# Fitting an antibody to CheW

An isoleucine on a strand of CheW lies where three heavy-chain side chains of the starting antibody Fv meet. The target, CheW, is a chemotaxis protein from Alphaproteobacteria. All structures and outcomes here are computed predictions, and real binding may differ.

Target: MTATSELKSASEAEAPAKGGVPLQFISFRVGQEEYAIDIMSVREIKGWTETTELPNQPEFVRGVVNLRGTIVPIFDLGCRFGLGLTKATPTHVVIIVAVNERTIGLLVDAVSDILDVQSDEIKPVPDVDRTIGSEFLAGIIAAQDGMVVLLSLQNLLSRQVIGETSAVAA

Starting design: VH: QVQLVQSGAEVKKPGESVKVSCKASGYTFTGSSYHWVRQAPGQGLEWMGWIDPEKDTIQYNEKFKGRVTITADKSTSTAYMELSSLRSEDTAVYYCARSIIIFDYWGQGTTVTVSS VL: DIQMTQSPSSLSASVGDRVTITCKASQNIDDELAWYQQKPGKAPKLLISSATILLSGVPSRFSGSGSGTDFTLTISSLQPEDFATYFCQQDETDPYTFGQGTKVEIK

Predicted complex (target, then binder):
Amino acid sequence: MTATSELKSASEAEAPAKGGVPLQFISFRVGQEEYAIDIMSVREIKGWTETTELPNQPEFVRGVVNLRGTIVPIFDLGCRFGLGLTKATPTHVVIIVAVNERTIGLLVDAVSDILDVQSDEIKPVPDVDRTIGSEFLAGIIAAQDGMVVLLSLQNLLSRQVIGETSAVAA
Amino acid sequence: QVQLVQSGAEVKKPGESVKVSCKASGYTFTGSSYHWVRQAPGQGLEWMGWIDPEKDTIQYNEKFKGRVTITADKSTSTAYMELSSLRSEDTAVYYCARSIIIFDYWGQGTTVTVSS
Amino acid sequence: DIQMTQSPSSLSASVGDRVTITCKASQNIDDELAWYQQKPGKAPKLLISSATILLSGVPSRFSGSGSGTDFTLTISSLQPEDFATYFCQQDETDPYTFGQGTKVEIK
Repeated sequence: MTATSELKSASEAEAPAKGGVPLQFISFRVGQEEYAIDIMSVREIKGWTETTELPNQPEFVRGVVNLRGTIVPIFDLGCRFGLGLTKATPTHVVIIVAVNERTIGLLVDAVSDILDVQSDEIKPVPDVDRTIGSEFLAGIIAAQDGMVVLLSLQNLLSRQVIGETSAVAA
Repeated sequence: QVQLVQSGAEVKKPGESVKVSCKASGYTFTGSSYHWVRQAPGQGLEWMGWIDPEKDTIQYNEKFKGRVTITADKSTSTAYMELSSLRSEDTAVYYCARSIIIFDYWGQGTTVTVSS
Repeated sequence: DIQMTQSPSSLSASVGDRVTITCKASQNIDDELAWYQQKPGKAPKLLISSATILLSGVPSRFSGSGSGTDFTLTISSLQPEDFATYFCQQDETDPYTFGQGTKVEIK
């Protein structure tokens, strides 16, 4: 019950035990699918607020927000995955993540659950040639209510997607 | 599944102490904070304090400082709350709660009855 | 300490009614406001985090709004299972204080 949306410091995973490494993920919904990302990359979770648009950006770059003095670009994951521009409401969620010194927001439909799994429980992604964004898929986790697709934040935020500099460099 | 399981109901006399346990499972024990909240019969919720077992940081509601001790045992993944010098006004259900980002998880509650 | 004041303290409504509960903080807490539902004999259940974020498994008829000092929980179409007591809690700074609660009774 710190009950803040801010993850002040993600706990380091315990030392690996033989037979698997415990991994923790946060799952969320985009369209009809459940996805997950490494919880250690999450800095904060906030409700959707209006962004300041940037000129000449891909449609999935919804704009930027000022988060306590830091300009954070917001990526529309549904749009990135080919579902069209998300019709965001205050119940939509922005997950603030940090990867390789870059901080961005991921606009998603809802945050779902915490997943605690062993690394050997992650199944490989089937070879599916027609899925937009398949290069961002890192694995599949069986959960209580179905499958959860693990995303590679590193691939999602690669230099090709966001360029050599911060997405804020307008 | 993240779970918190608390110790059973206690009947105490004024002046005694009670120690309530809260066993956590389903997520790394040190990956979150643990809160204690009580509720007297027919009353609202009252936050008592919290512990961060990773940093051994503890905060108490000043109302209870001096009578409440919150601890954690990493080896058993268990948080504890001890309330001393019990009075009849301490009759309540005592909850432990665990926060992970925006999620929280509550124990089932422990009824403590203080009567002569 | 930050005082949280809920209104009303109780209400009676019919199934299908729109119900609104308010919570006022004694100082600015930005969006650091949670809403809980508690049924008799049960632990509180988190419904809404950060003023507006609906938790998984919570029916979409529940919504939260507000920021700063004034917050609202809305049940768009009251159902029989919504008979409960509702609490707000600020989680900006310790002590993480709760409102006094709002008892919702079905007519």

Numbering is sequential along each chain, not by an antibody scheme. That isoleucine is target I114, touched by heavy-chain Y27, I100 and F103. Nearby, heavy-chain I101 and I102 rest against target I45, and light-chain D31 forms a salt bridge with target K46.

## Trial 1

Would light-chain Q89M+Y96F beat the starting design at binding?

Result: Probably not; it is predicted to fall far short.

In CDR-L3, Q89 rests against target M1 and Y96 against target T2. With both replacements, the antibody cannot be placed reliably. The lost amide or hydroxyl may matter, but their effects cannot be separated.

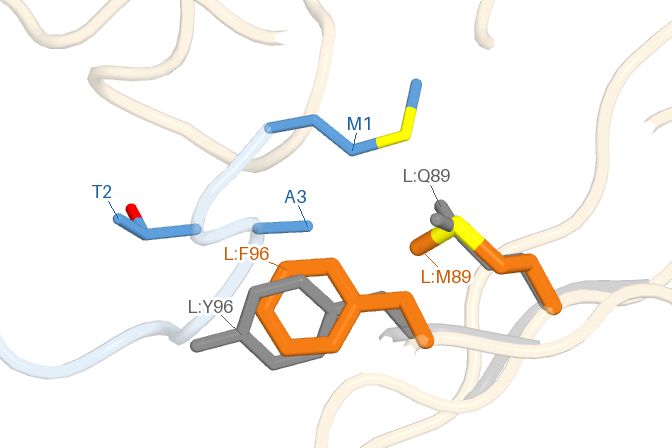
Light-chain Q89M+Y96F overlaid on the earlier pose near target M1, T2 and A3, with old side chains gray, new ones orange and target residues blue. In every panel, a dashed line is a polar contact in that particular model; a bond that most other predictions lack is treated as absent in the text.

## Trial 2

Which way does binding move with heavy-chain Y105H?

Result: Sharply downward, in the prediction.

Y105 in CDR-H3 only grazes target D113 and I114, yet the smaller, more polar histidine leaves no dependable pose. Such light contacts do not explain the loss.

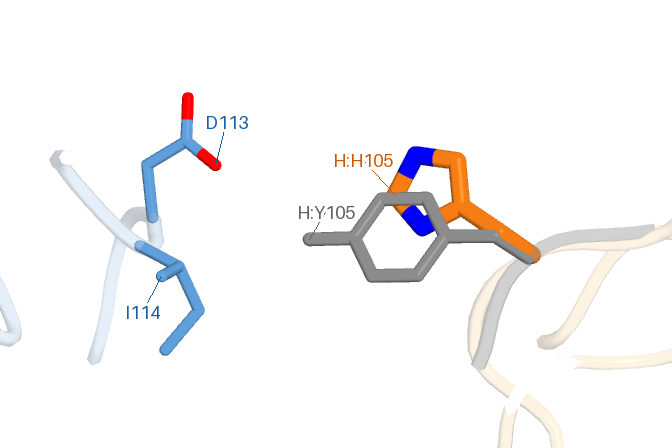
Heavy-chain Y105H overlaid on the earlier pose near target D113 and I114.

## Trial 3

In which direction does heavy-chain I101L push binding?

Result: Upward, as modelled; this becomes the running best.

I101 in CDR-H3 touches target L7, I39 and I45. Leucine keeps the latter two and trades L7 for V42. Heavy-chain Y27 also reaches target I39, while light-chain I53 leaves target I45. Leucine branches farther from the backbone, which may suit this hydrophobic patch better.

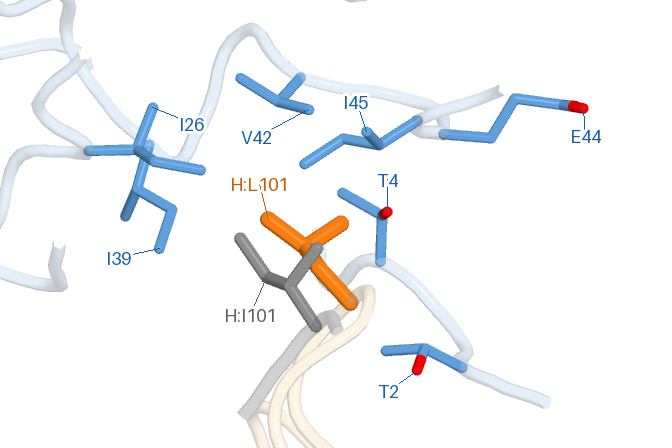
Heavy-chain I101L near target I39, V42 and I45.

## Trial 4

Is heavy-chain G31H+I100K favourable for binding?

Result: Neutral, by prediction, so the running best stays.

G31 in CDR-H1 has no steady partner, whereas histidine lies against target Q24 and hydrogen-bonds to it. In CDR-H3, lysine keeps I100's contact with target I114 and adds I39. The pose shifts and heavy-chain Y27 loses target Q24 and I39, perhaps cancelling the gains.

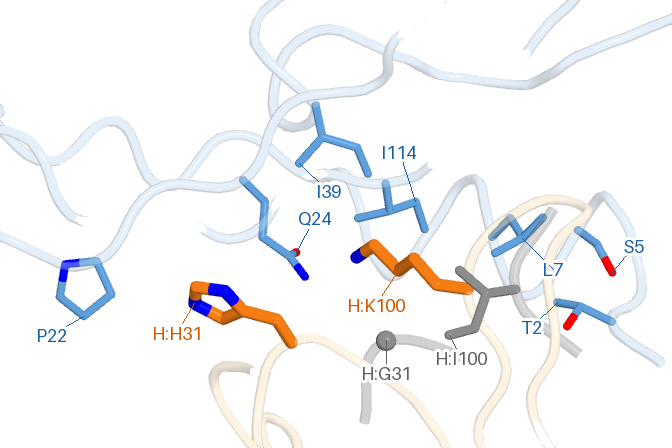
Heavy-chain G31H+I100K near target Q24, I39 and I114.

## Trial 5

If built, would heavy-chain L101I+I102S beat the running best?

Result: Probably not; it is expected to bind far worse.

L101 and I102 together cover target I39, V42, I45 and V111, and the variant finds no convincing placement. Isoleucine at 101 is tolerated in the starting design, so suspicion falls on serine, probably too small and polar for target I45 and V111.

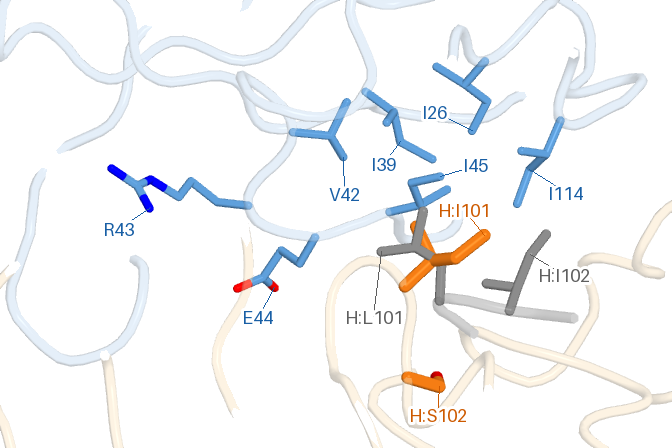
Heavy-chain L101I+I102S near target I39, V42 and I45.

## Trial 6

Which way does binding move with heavy-chain E54K?

Result: Nowhere; predicted binding stays about flat, and the replacement is dropped.

E54 in CDR-H2 has no lasting target contact, and lysine only brushes target M40 in a shifted pose. The position seems too peripheral for its charge to matter.

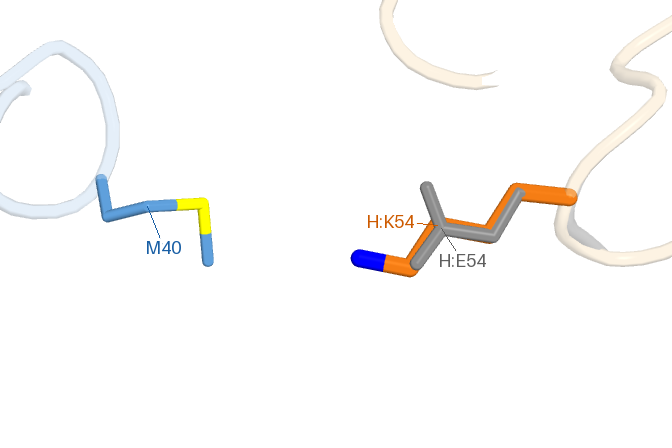
Heavy-chain E54K near target M40, with the old binder overlaid on the new pose.

## Trial 7

In which direction does heavy-chain I100K alone push binding?

Result: Nowhere; modelled binding stays put, as does the running best.

Lysine again keeps target I114 and adds I39, while the pose shifts and heavy-chain Y27 loses target Q24 and I39. Lysine's long hydrocarbon stem can apparently stand in for isoleucine.

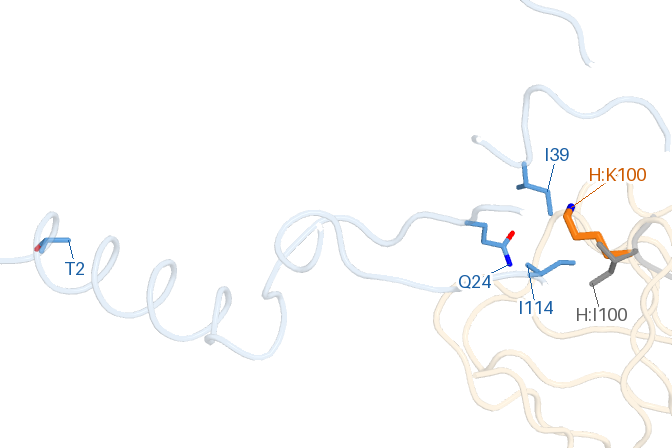
Heavy-chain I100K near target Q24, I39 and I114.

## Trial 8

Is heavy-chain F103L favourable for binding?

Result: No, it is predicted to be strongly unfavourable.

F103 in CDR-H3 lies along the target strand from V111 to I114. With leucine, no reliable complex emerges. Both side chains are hydrophobic, so the broad, flat ring is probably what this strand needs.

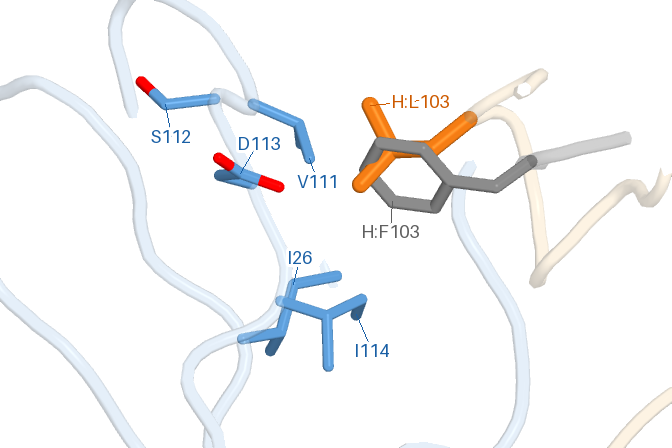
Heavy-chain F103L near target I26 and V111 to I114.

## Trial 9

Would heavy-chain G31I+F103L bind better than the running best?

Result: Probably not; it is computed to fall far behind.

G31 has no steady contact to lose, but F103's ring again disappears from target V111 to I114, and the pose becomes uncertain. F103L suffices for a large loss in trial 8, so G31I evidently offers no rescue.

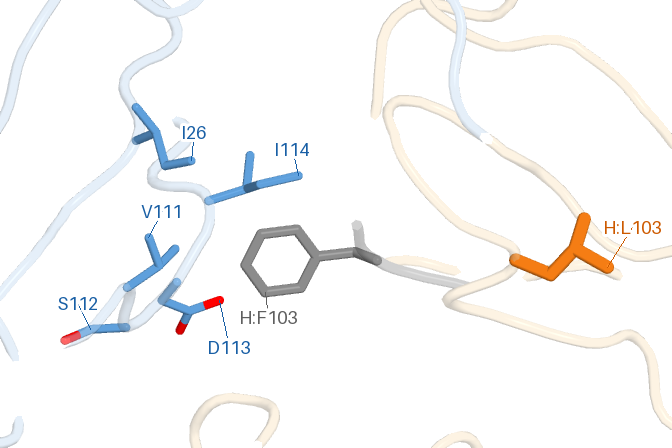
Heavy-chain F103L overlaid on the earlier pose near target I26 and V111 to I114.

## Trial 10

Which way does binding move with heavy-chain Y105K + light-chain S56F?

Result: Steeply downward, as modelled.

Lysine loses Y105's faint touch on target I114. In CDR-L2, S56 hydrogen-bonds to the backbone of target S112; phenylalanine lacks the hydroxyl and leans on target D113 instead. The shifted pose adds contacts elsewhere but separates heavy-chain I100 from target I114, and heavy-chain I102 from target I45. Either replacement could be responsible.

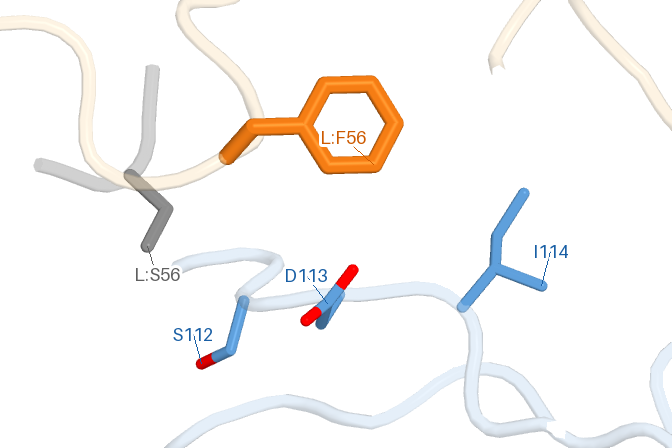
Light-chain S56F near target S112, D113 and I114.

## Trial 11

In which direction does heavy-chain Y27Q+I102K push binding?

Result: Far downward, by prediction.

Y27 in CDR-H1 touches target Q24, I39 and I114, while I102 meets target I45 and V111. The variant has no trustworthy pose. A charge on that hydrophobic patch is plausibly costly, though losing the tyrosine ring may contribute.

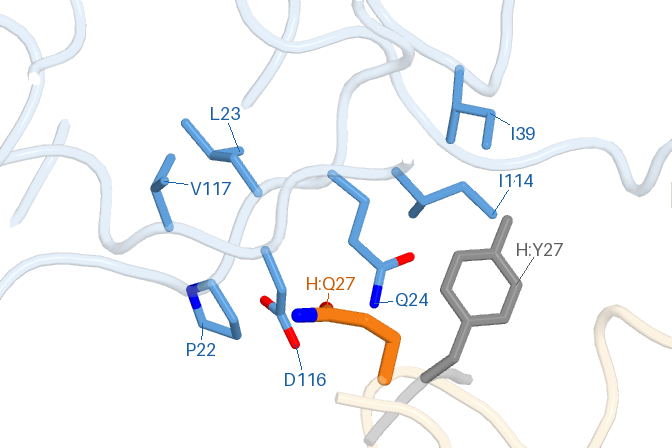
Heavy-chain Y27Q overlaid on the earlier pose near target Q24, I39 and I114.

## Trial 12

Is heavy-chain I100K + light-chain E32K favourable for binding?

Result: Yes, favourable in the prediction; both replacements enter the running best.

E32 in CDR-L1 has no steady partner, whereas K32 forms a salt bridge with target E44, despite the like charge of target K46 nearby. Heavy-chain K100 again adds target I39 to I114 as the pose shifts. Since I100K alone is neutral, the gain probably comes from E32K, by itself or together with K100.

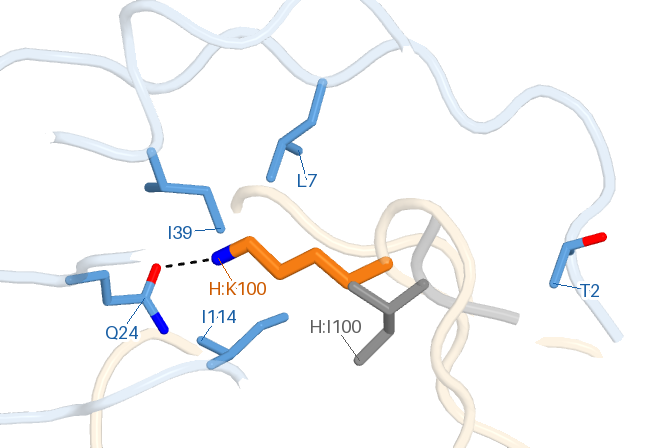
Heavy-chain I100K near target Q24, I39 and I114.

## Trial 13

If built, would heavy-chain S32Y beat the running best?

Result: Most likely, yes; predicted binding improves, and it is carried forward.

S32 in CDR-H1 makes no stable target contact. Tyrosine lies against target I114 and D116 and hydrogen-bonds to D116, so its reach and polar tip probably both help. The pose shifts, bringing hydrogen bonds from the heavy-chain G31 backbone to target Q24 and from light-chain S50 to the target I45 backbone. Several contacts with target M1 disappear.

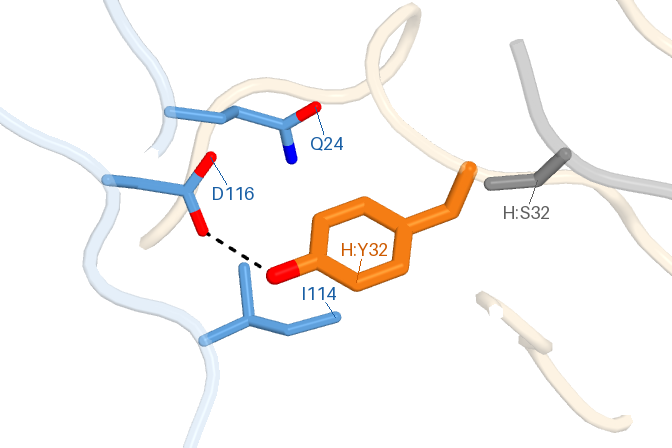
Heavy-chain S32Y near target Q24, I114 and D116.

## Trial 14

Which way does binding move with light-chain S50D?

Result: Downward, by a large computed margin.

S50 in CDR-L2 hydrogen-bonds to the target I45 backbone, while aspartate only skims that residue. As the pose shifts, heavy-chain L101 loses target I45, and heavy-chain F103 loses target I26 and V111. A carboxylate cannot donate a hydrogen bond as serine can, which may explain the disruption.

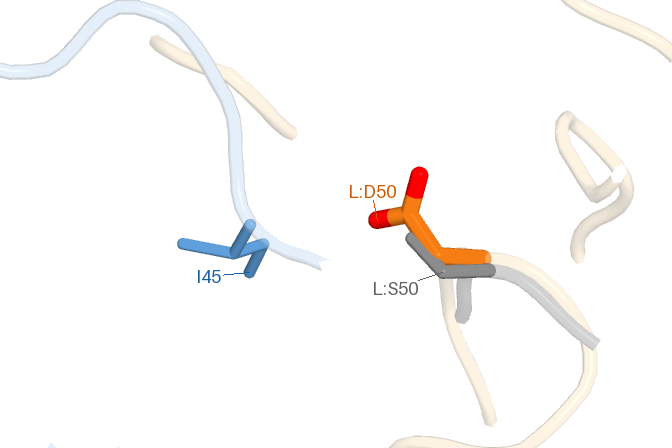
Light-chain S50D near target I45.

## Trial 15

In which direction does light-chain S56T push binding?

Result: Nowhere; it is expected to stay about level, so serine remains.

S56 by now only grazes target S112. Threonine hydrogen-bonds to the backbones of target V111 and S112, and the shifted pose brings heavy-chain contacts with target M1. The new bonds may merely replace bonds to water.

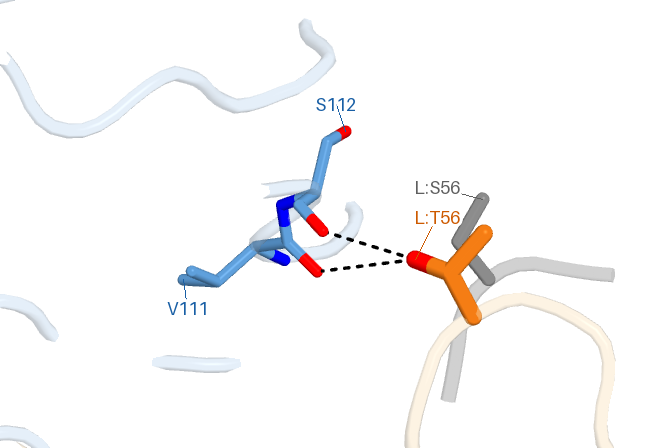
Light-chain S56T near target V111 and S112.

## What CheW wants from a binder

The overall best comes from trial 13 and carries heavy-chain S32Y+I100K+I101L and light-chain E32K. It is predicted to bind far better than the start, with a confidently modelled interface.

Final design: VH: QVQLVQSGAEVKKPGESVKVSCKASGYTFTGYSYHWVRQAPGQGLEWMGWIDPEKDTIQYNEKFKGRVTITADKSTSTAYMELSSLRSEDTAVYYCARSKLIFDYWGQGTTVTVSS VL: DIQMTQSPSSLSASVGDRVTITCKASQNIDDKLAWYQQKPGKAPKLLISSATILLSGVPSRFSGSGSGTDFTLTISSLQPEDFATYFCQQDETDPYTFGQGTKVEIK

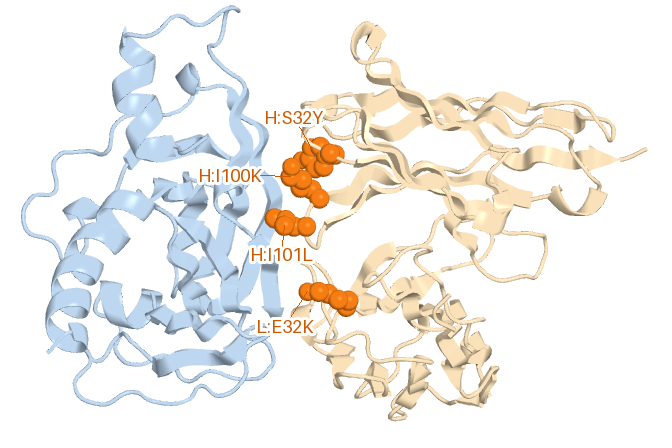
The final complex, with the target pale blue, the binder pale orange and side chains that differ from the start as orange spheres.

The predictions favour a hydrophobic heavy-chain core: an aromatic ring at 103 along target V111 to I114, leucine at 101 against target I39, V42 and I45, and a nonpolar side chain at 102 on target I45. Heavy-chain position 100 accepts isoleucine or lysine.

Around that core, they favour heavy-chain Y32 reaching target D116, light-chain K32 and D31 pairing with target E44 and K46 respectively, and a small hydroxyl side chain at light-chain 50 for the target I45 backbone.

They argue against shrinking heavy-chain F103, replacing heavy-chain Y105, putting an acid at light-chain 50, or making light-chain Q89M+Y96F. Polar residues at heavy-chain 102 also look risky, though they appear only in paired replacements. Extra hydrogen bonds alone do not guarantee a predicted gain.